# Fitting a minibinder to a hydrophobic loop

A loop rich in nonpolar side chains, with charged residues nearby, sets a binder two chemical tasks: shielding the greasy surface from water and accommodating the charges around it. Here that site belongs to a DUF2147 domain-containing protein from Acetobacteraceae, and the binder is a 77-residue protein with four helices.

Target sequence: MLGQWETREHDGVFEIKPCGGELCGRLVGMRYTGEIPKAKDGTSECGLLMLTGFVPDSDDAGRWNGHILDPDSGKVYQAQIWSPRDGVLKLRGYVGIPLFGETHTWARYGGTIGARCQMP

Starting binder: GSRERARRLFEDALGPMDGEDRELMDKFIDQLESWVRRGTPREDMEELFRKADFLQPEGEEAIRRLVERVLKELAAQ

Predicted structure:
């Protein structure tokens, strides 16, 4: 699950890397015009740490549990990530209980990322 | 039956569900039904909520109300 993943909307790229025995993810690519997008607290979204604390699920092999930050609201949600097949990453963000969430599908990103996280 | 009404309550609150969402819903309804059959659904619900990691207190209250409504539906038969 390491590497660069593009959102279904084709407007963001996350990079998943090891972080202290866990997995973490930063927003490294964005499709935007004008000023660089900013989180609710005014912090630039370019390079923003959004996926944190992912550790393997003890019962469901291949799944990792952690958290995802919504930079627009500043809220943190529980999340689970897994890869059901090569080139596909699933992320379910949820509140407390897994049912109360939404699953997103990301694809392996092979493109370029320019200055200020610009996607082509 | 009561199971179908429970599904409708979740779908009304959460929107239409695809295969994985539907599987999660059905598994959770199975769990809620088992609590009703045991006769301790409120205690079992409180245990689940205590173990769940709710980072958003207002989200927890909304979810609690929905689960309580579903439990009442399942118990009413």
């Amino acid at each position: 699950m390491l590497g660069q993943w593009e959102t279904r909307e084709h407007d963001g790229v996350f990079e998943i890397k090891p972080c202290g025995g866990e997995l973490c993810g930063r927003l490294v690519g964005m499709r935007y015009t004008g000023e660089i997008p900013k989180a609710k607290d005014g912090t630039s979204e370019c390079g923003l740490l959004m996926l944190t604390g992912f550790v393997p699920d003890s019962d469901d092999a291949g799944r990792w549990n952690g958290h995802i930050l919504d930079p627009d609201s500043g809220k943190v949600y529980q999340a689970q990530i897994w890869s059901p097949r090569d080139g596909v990453l699933k992320l379910r963000g949820y509140v407390g209980i897994p049912l109360f969430g939404e699953t997103h599908t990301w694809a392996r990103y092979g493109g370029t990322i320019g200055a200020r996280c610009q996607m082509p | 039956g009561s199971r179908e009404r429970a599904r409708r309550l979740f779908e009304d609150a959460l929107g239409p569900m695809d295969g994985e969402d539907r599987e999660l819903m059905d598994k959770f309804i199975d769990q809620l039904e088992s609590w009703v059959r045991r006769g301790t659904p409120r205690e079992d619900m409180e245990e689940l909520f205590r173990k769940a990691d709710f980072l958003q207190p207002e989200g927890e209250e909304a979810i609690r109300r929905l689960v309580e409504r579903v439990l009442k539906e399942l118990a009413a038969q």

Every structure and every effect on binding described here comes from computation, with no laboratory measurement behind it. All substitutions are in the binder, and each trial is made on and compared with the current lead, initially the starting design.

## The face against the target's V95–F100 loop

Problem 1. What follows from D to Y at position 21, F to I at position 28 and F to Y at position 54?

Solution. The variant underperforms badly in silico. In the current lead, D21 forms a salt bridge with target R92, F28 lies against target I97, L99 and F100, and F54 covers target V95, G96 and I97. The variant cannot be placed reliably, and the lost charge cannot be separated from the altered packing.

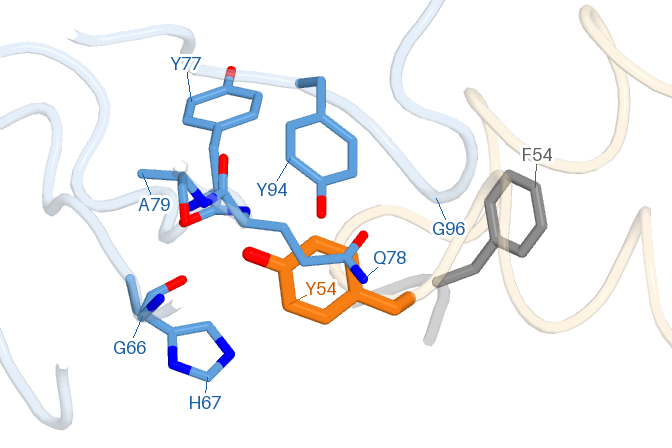
F to Y at position 54, overlaid on the earlier pose, with the old side chain gray, the new one orange and target residues including Y77, Y94 and G96 blue. These views use one predicted model apiece and draw its polar contacts as dashes; the description keeps to bonds found in a majority of the models.

Problem 2. How do E to N at position 20, L to A at position 24 and A to G at position 52 fare?

Solution. They are predicted to diminish binding greatly. On binder helix 2, E20 grazes target W82 and L24 meets target R92, P98 and L99, while A52, in a binder loop, touches target G96. No dependable complex emerges, perhaps because the shorter side chains bury less nonpolar surface.

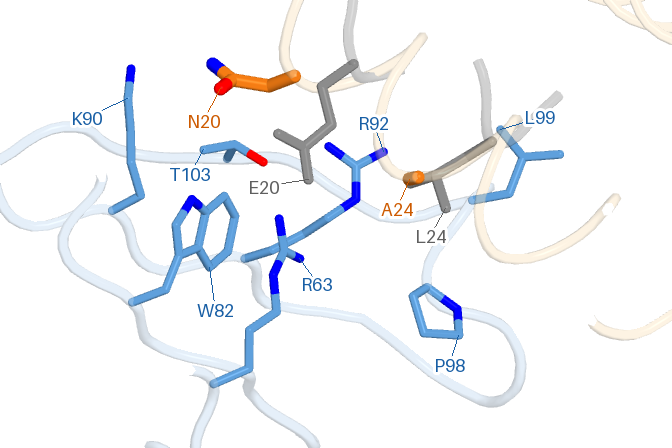
L to A at position 24 and E to N at position 20, with target W82, R92, P98 and L99.

Problem 3. What about F to V at position 10, D to S at position 53 and L to R at position 66?

Solution. This is a far poorer predicted binder, and its placement is uncertain. F10 on helix 1 had covered target L99 and F100, L66 on helix 4 had met target F100, and D53 had only brushed target Q78. Shrinking a ring and adding a charge beside this greasy patch could both be costly.

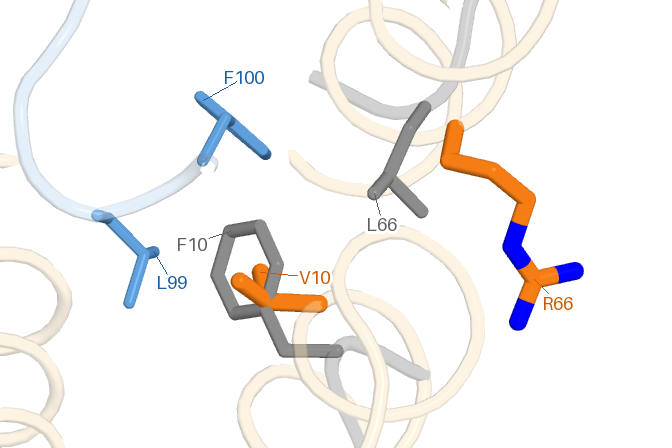
F to V at position 10 and L to R at position 66, overlaid on the earlier pose beside target L99 and F100.

Problem 4. What is the effect of F to L at position 28 with V to Y at position 67?

Solution. Predicted binding falls sharply, and the new contacts are unresolved. Leucine may not fill the space left by the F28 ring, while tyrosine could crowd helix 4, where V67 had just reached target F100.

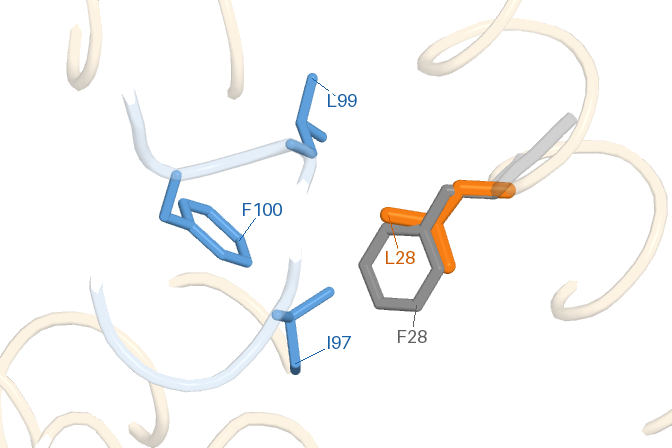
F to L at position 28, overlaid on the earlier pose beside target I97, L99 and F100.

Problem 5. How does the design respond to L to A at position 24 and F to M at position 28?

Solution. It underperforms by a wide margin in silico, with no trustworthy bound arrangement. Both original side chains touch target L99. Their replacements are also nonpolar, which suggests that size and shape matter too.

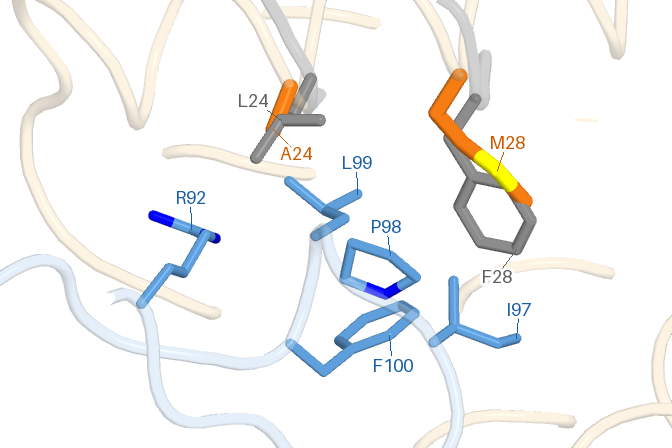
L to A at position 24 and F to M at position 28, with target R92 and I97 through F100.

Problem 6. What does F to M at position 54 do alone?

Solution. It is predicted to diminish binding severely. The ring in this binder loop had spanned target V95, G96 and I97, whereas methionine only skims V95. Binder F49 also leaves target I97, and binder E58 loses its salt bridge to target K75, so the ring may help seat the surrounding region.

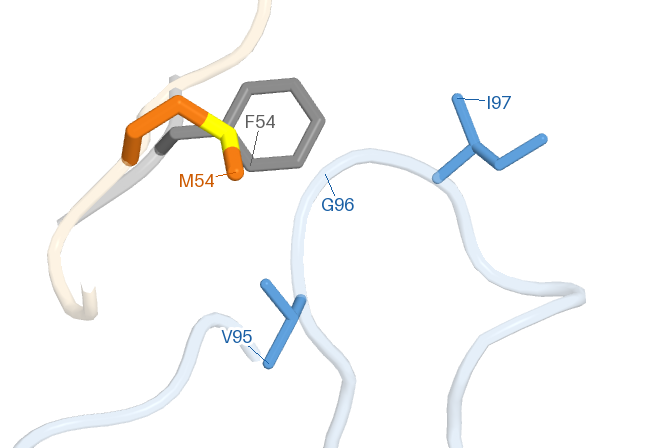
F to M at position 54, with target V95, G96 and I97.

Problem 7. What comes of E to V at position 20 and I to A at position 63?

Solution. The result is a much poorer predicted binder with no settled position on the target. Binder I63, on helix 4, had rested against target V95 and F100. Alanine probably leaves a gap there, though removing the acid at position 20 may also contribute.

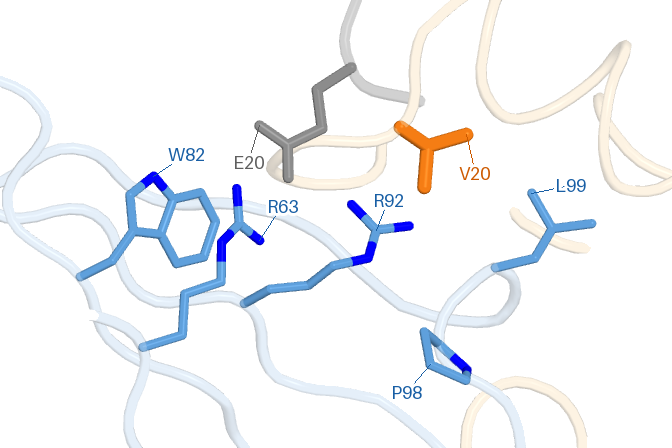
E to V at position 20, overlaid on the earlier pose near target R63, W82 and R92.

Problem 8. How does M to V at position 25, in helix 2, compare?

Solution. It underperforms in silico. Valine sits against target L99, which methionine had hardly reached, but neighbouring binder L24 loses contact with target P98. A local gain can apparently disturb the packing next door.

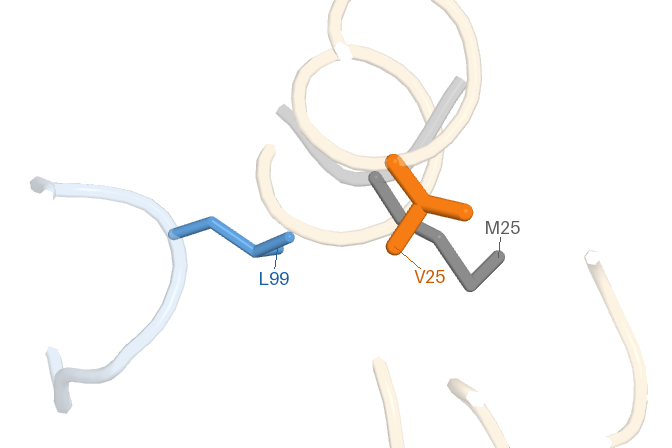
M to V at position 25, with target L99.

Problem 9. What results from L to F at position 48, Q to R at position 56 and L to F at position 66?

Solution. Predicted binding is greatly diminished. Binder L48 and L66 had touched target I97 and F100 respectively, while Q56 had hydrogen-bonded to the backbone of target V76 and leaned on target Y77. Bulkier replacements might disrupt this fit, but there is no reliable complex to show it.

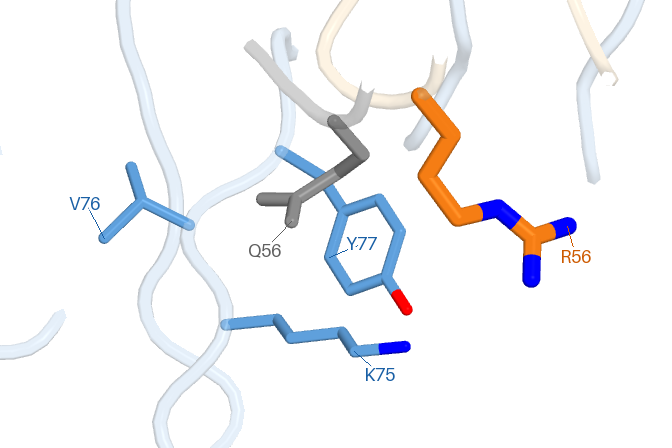
Q to R at position 56, with target K75, V76 and Y77.

Problem 10. What happens with F to H at position 28 alone?

Solution. The variant is a far poorer predicted binder and cannot be positioned with confidence. Histidine keeps a ring, but a smaller, more polar one. Together with the isoleucine, leucine and methionine variants, this suggests that target I97, L99 and F100 favor a large, flat, nonpolar partner.

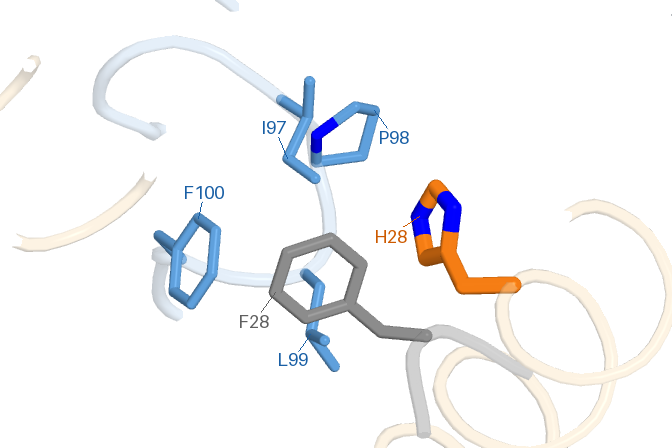
F to H at position 28, with target I97 through F100.

## The borders of the hydrophobic patch

Problem 11. How do M to I at position 17, E to P at position 20 and D to Q at position 53 perform?

Solution. They underperform heavily in silico, leaving the binding geometry undefined. Binder M17 had reached from a loop to target L99, whereas E20 and D53 had made only glancing contact. Branched isoleucine may fit differently, and proline may distort the start of helix 2.

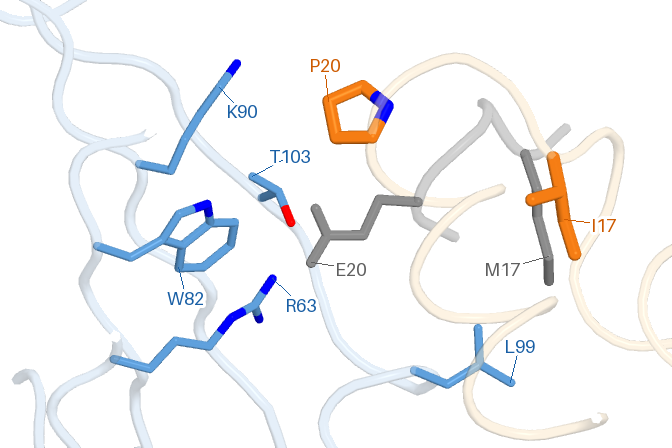
E to P at position 20 and M to I at position 17, with target R63, W82 and L99.

Problem 12. What follows from E to R at position 23, L to F at position 48 and A to H at position 52?

Solution. The combination is predicted to boost binding and becomes the current lead. F48 on helix 3 keeps the contact with target I97, and H52 reaches target I97 as well as G96. Binder D53 gains a backbone-to-backbone hydrogen bond with target G96, while binder F54 and L55 pick up target F100 and V95 respectively.

In exchange, binder F49 and F54 leave target I97, and binder F10 leaves target F100. R23 also puts a like charge near target R63, where E23 had no lasting contact. The refitted loop plausibly outweighs these costs, though no single substitution can take the credit.

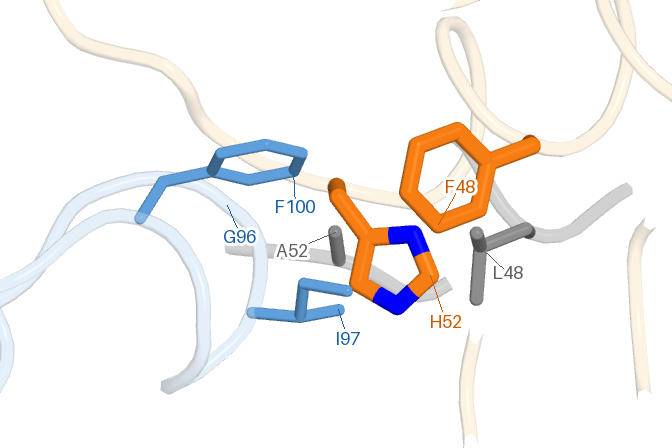
A to H at position 52 and L to F at position 48, with target G96, I97 and F100.

Problem 13. What is the effect of E to D at position 20 and D to E at position 53?

Solution. The variant is a much poorer predicted binder. Position 20 keeps the salt bridge it now makes with target R63, and position 53 keeps its backbone bond. However, binder F10, L24 and F54 lose target L99, R92 and F100 respectively. Even at constant charge, side-chain length seems to influence packing elsewhere.

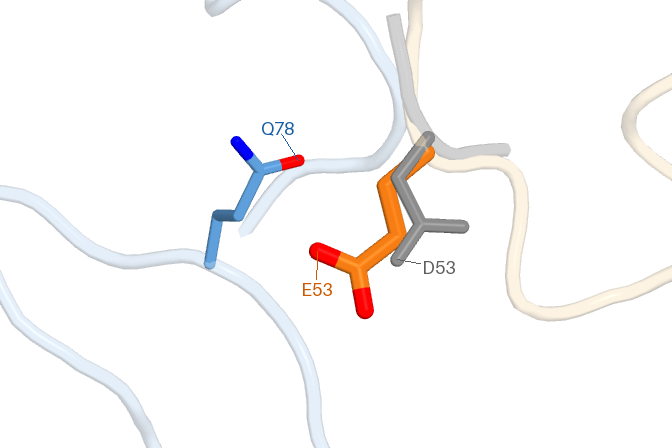
D to E at position 53, with target Q78.

Problem 14. How does F to L at position 54 fare?

Solution. It underperforms greatly in silico. Leucine retains target V95 and G96 but misses F100. Binder D53 loses its backbone bond, and binder L55 leaves target Y77 and V95. As with methionine, the losses spread, suggesting that phenylalanine braces this loop.

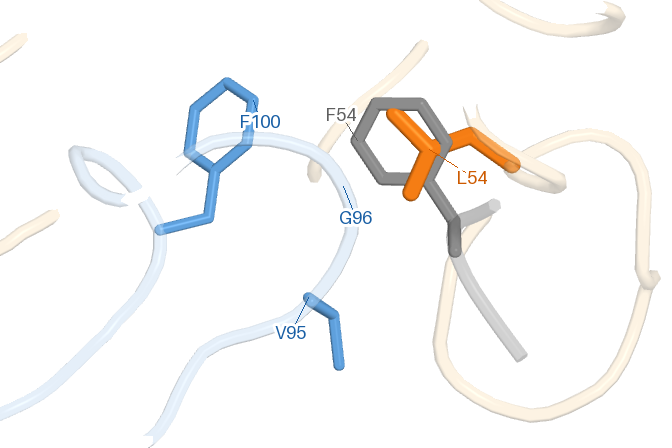
F to L at position 54, with target V95, G96 and F100.

## Helices 1 and 2 and the charged rim

Problem 15. What does S to G at position 2 do?

Solution. It outperforms the current lead in silico and is carried forward. Neither residue, at the start of helix 1, touches the target consistently, so the contacts do not explain the gain.

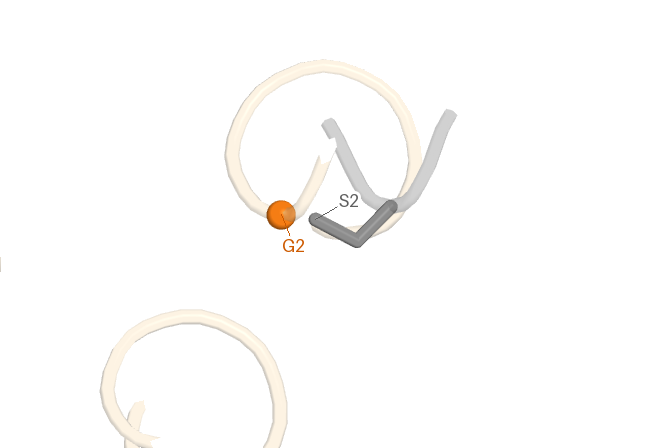
S to G at position 2, with no target residue near enough to draw.

Problem 16. What comes of L to E at position 24, H to L at position 52 and D to N at position 53?

Solution. They are predicted to diminish binding sharply. Binder E24 and R23 form salt bridges with target R63 and D60 respectively, but position 24 no longer rests on target R92, L52 misses target I97, and N53 lacks the backbone bond. Binder F54 and L55 also lose target F100 and V95. The new ion pairs apparently cannot repay these losses.

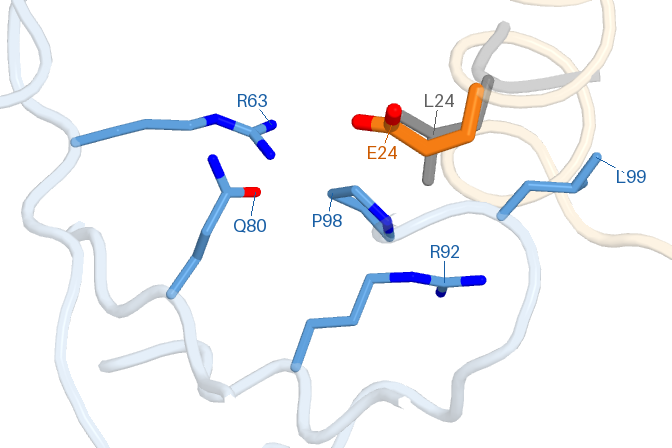
L to E at position 24, with target R63, R92, P98 and L99.

Problem 17. How do E to A at position 20 and R to M at position 23 compare?

Solution. They give a far poorer predicted binder, with no reliable placement. Methionine removes the like charge near target R63, but alanine gives up the side chain that paired with R63 and lay against target W82. That sacrifice may dominate.

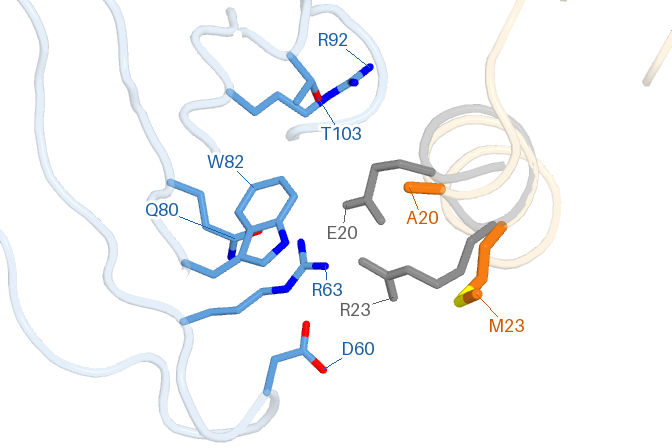
E to A at position 20 and R to M at position 23, overlaid on the earlier pose near target D60, R63 and W82.

Problem 18. What about L to M at position 14, E to I at position 20 and L to R at position 24?

Solution. The variant underperforms severely in silico, and its contacts are uncertain. Binder L14 had met target L99 and F100, a fit that methionine may alter. Removing an acid and adding a positive charge near target R63 and R92 probably creates repulsion too.

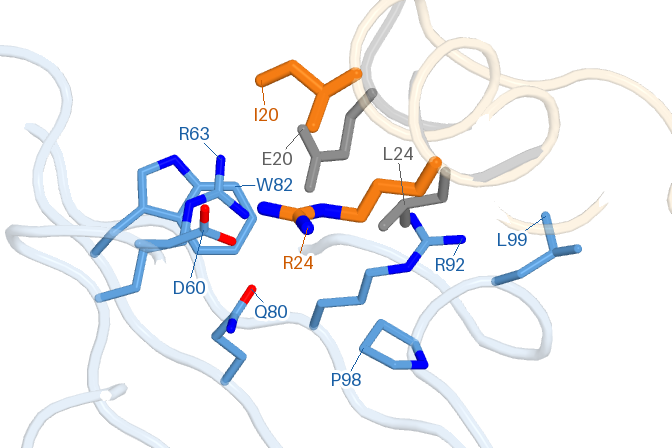
L to R at position 24 and E to I at position 20, overlaid on the earlier pose near target R63, W82 and R92.

Problem 19. What results from R to E at position 7 and L to W at position 24?

Solution. The pair is predicted to boost binding and joins the current lead. Position 7 makes no steady target contact before or after, and W24 keeps target R92, P98 and L99. Binder E20 now lies against target R92, and binder R23 forms a salt bridge with target D60. The broad indole may cover this surface better, although its effect is not isolated.

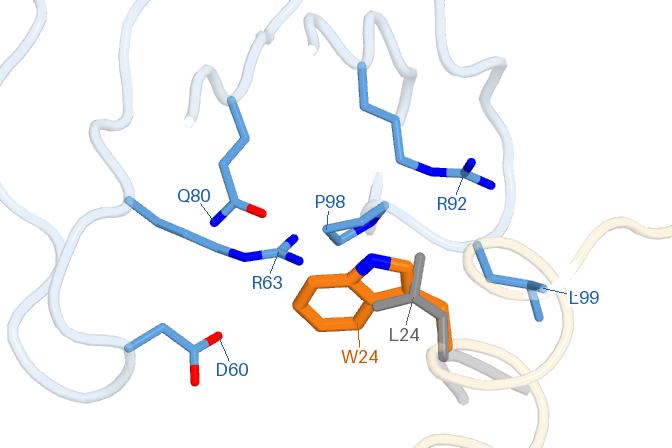
L to W at position 24, with target D60, R63, R92, P98 and L99.

## The whole interface

The best design comes from trial 19 and far outperforms the start in silico, with a confidently modelled interface. It carries G2, E7, R23, W24, F48 and H52.

Final binder: GGRERAERLFEDALGPMDGEDRRWMDKFIDQLESWVRRGTPREDMEEFFRKHDFLQPEGEEAIRRLVERVLKELAAQ

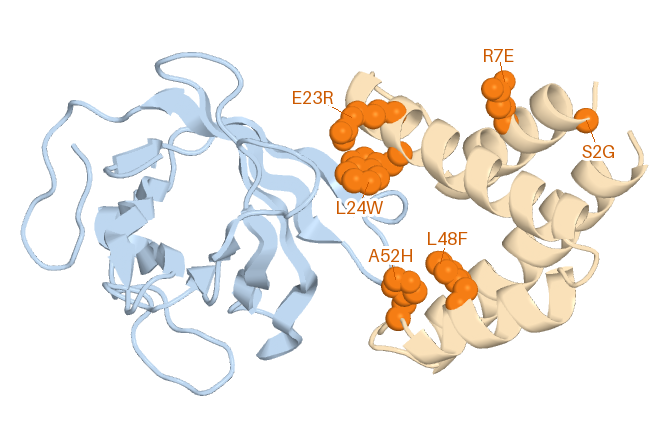
The final complex, with the target pale blue, the binder pale orange and side chains that differ from the start as orange spheres.

The predictions favor a close nonpolar fit around the target's V95–F100 loop. Phenylalanine at binder positions 28 and 54 has the clearest support, since single substitutions at either greatly diminish predicted binding. Binder F10, L14, W24, F48, L55 and I63 complete the hydrophobic surface, while H52 and the D53 backbone engage target G96.

At the rim, the favored design pairs binder E20 and D21 with target R63 and R92, and binder R23 with target D60, although none of these positions is tested alone. The predictions argue against smaller or more polar side chains at positions 28 and 54, against combinations that shrink or charge position 24, and against trading close packing for extra salt bridges.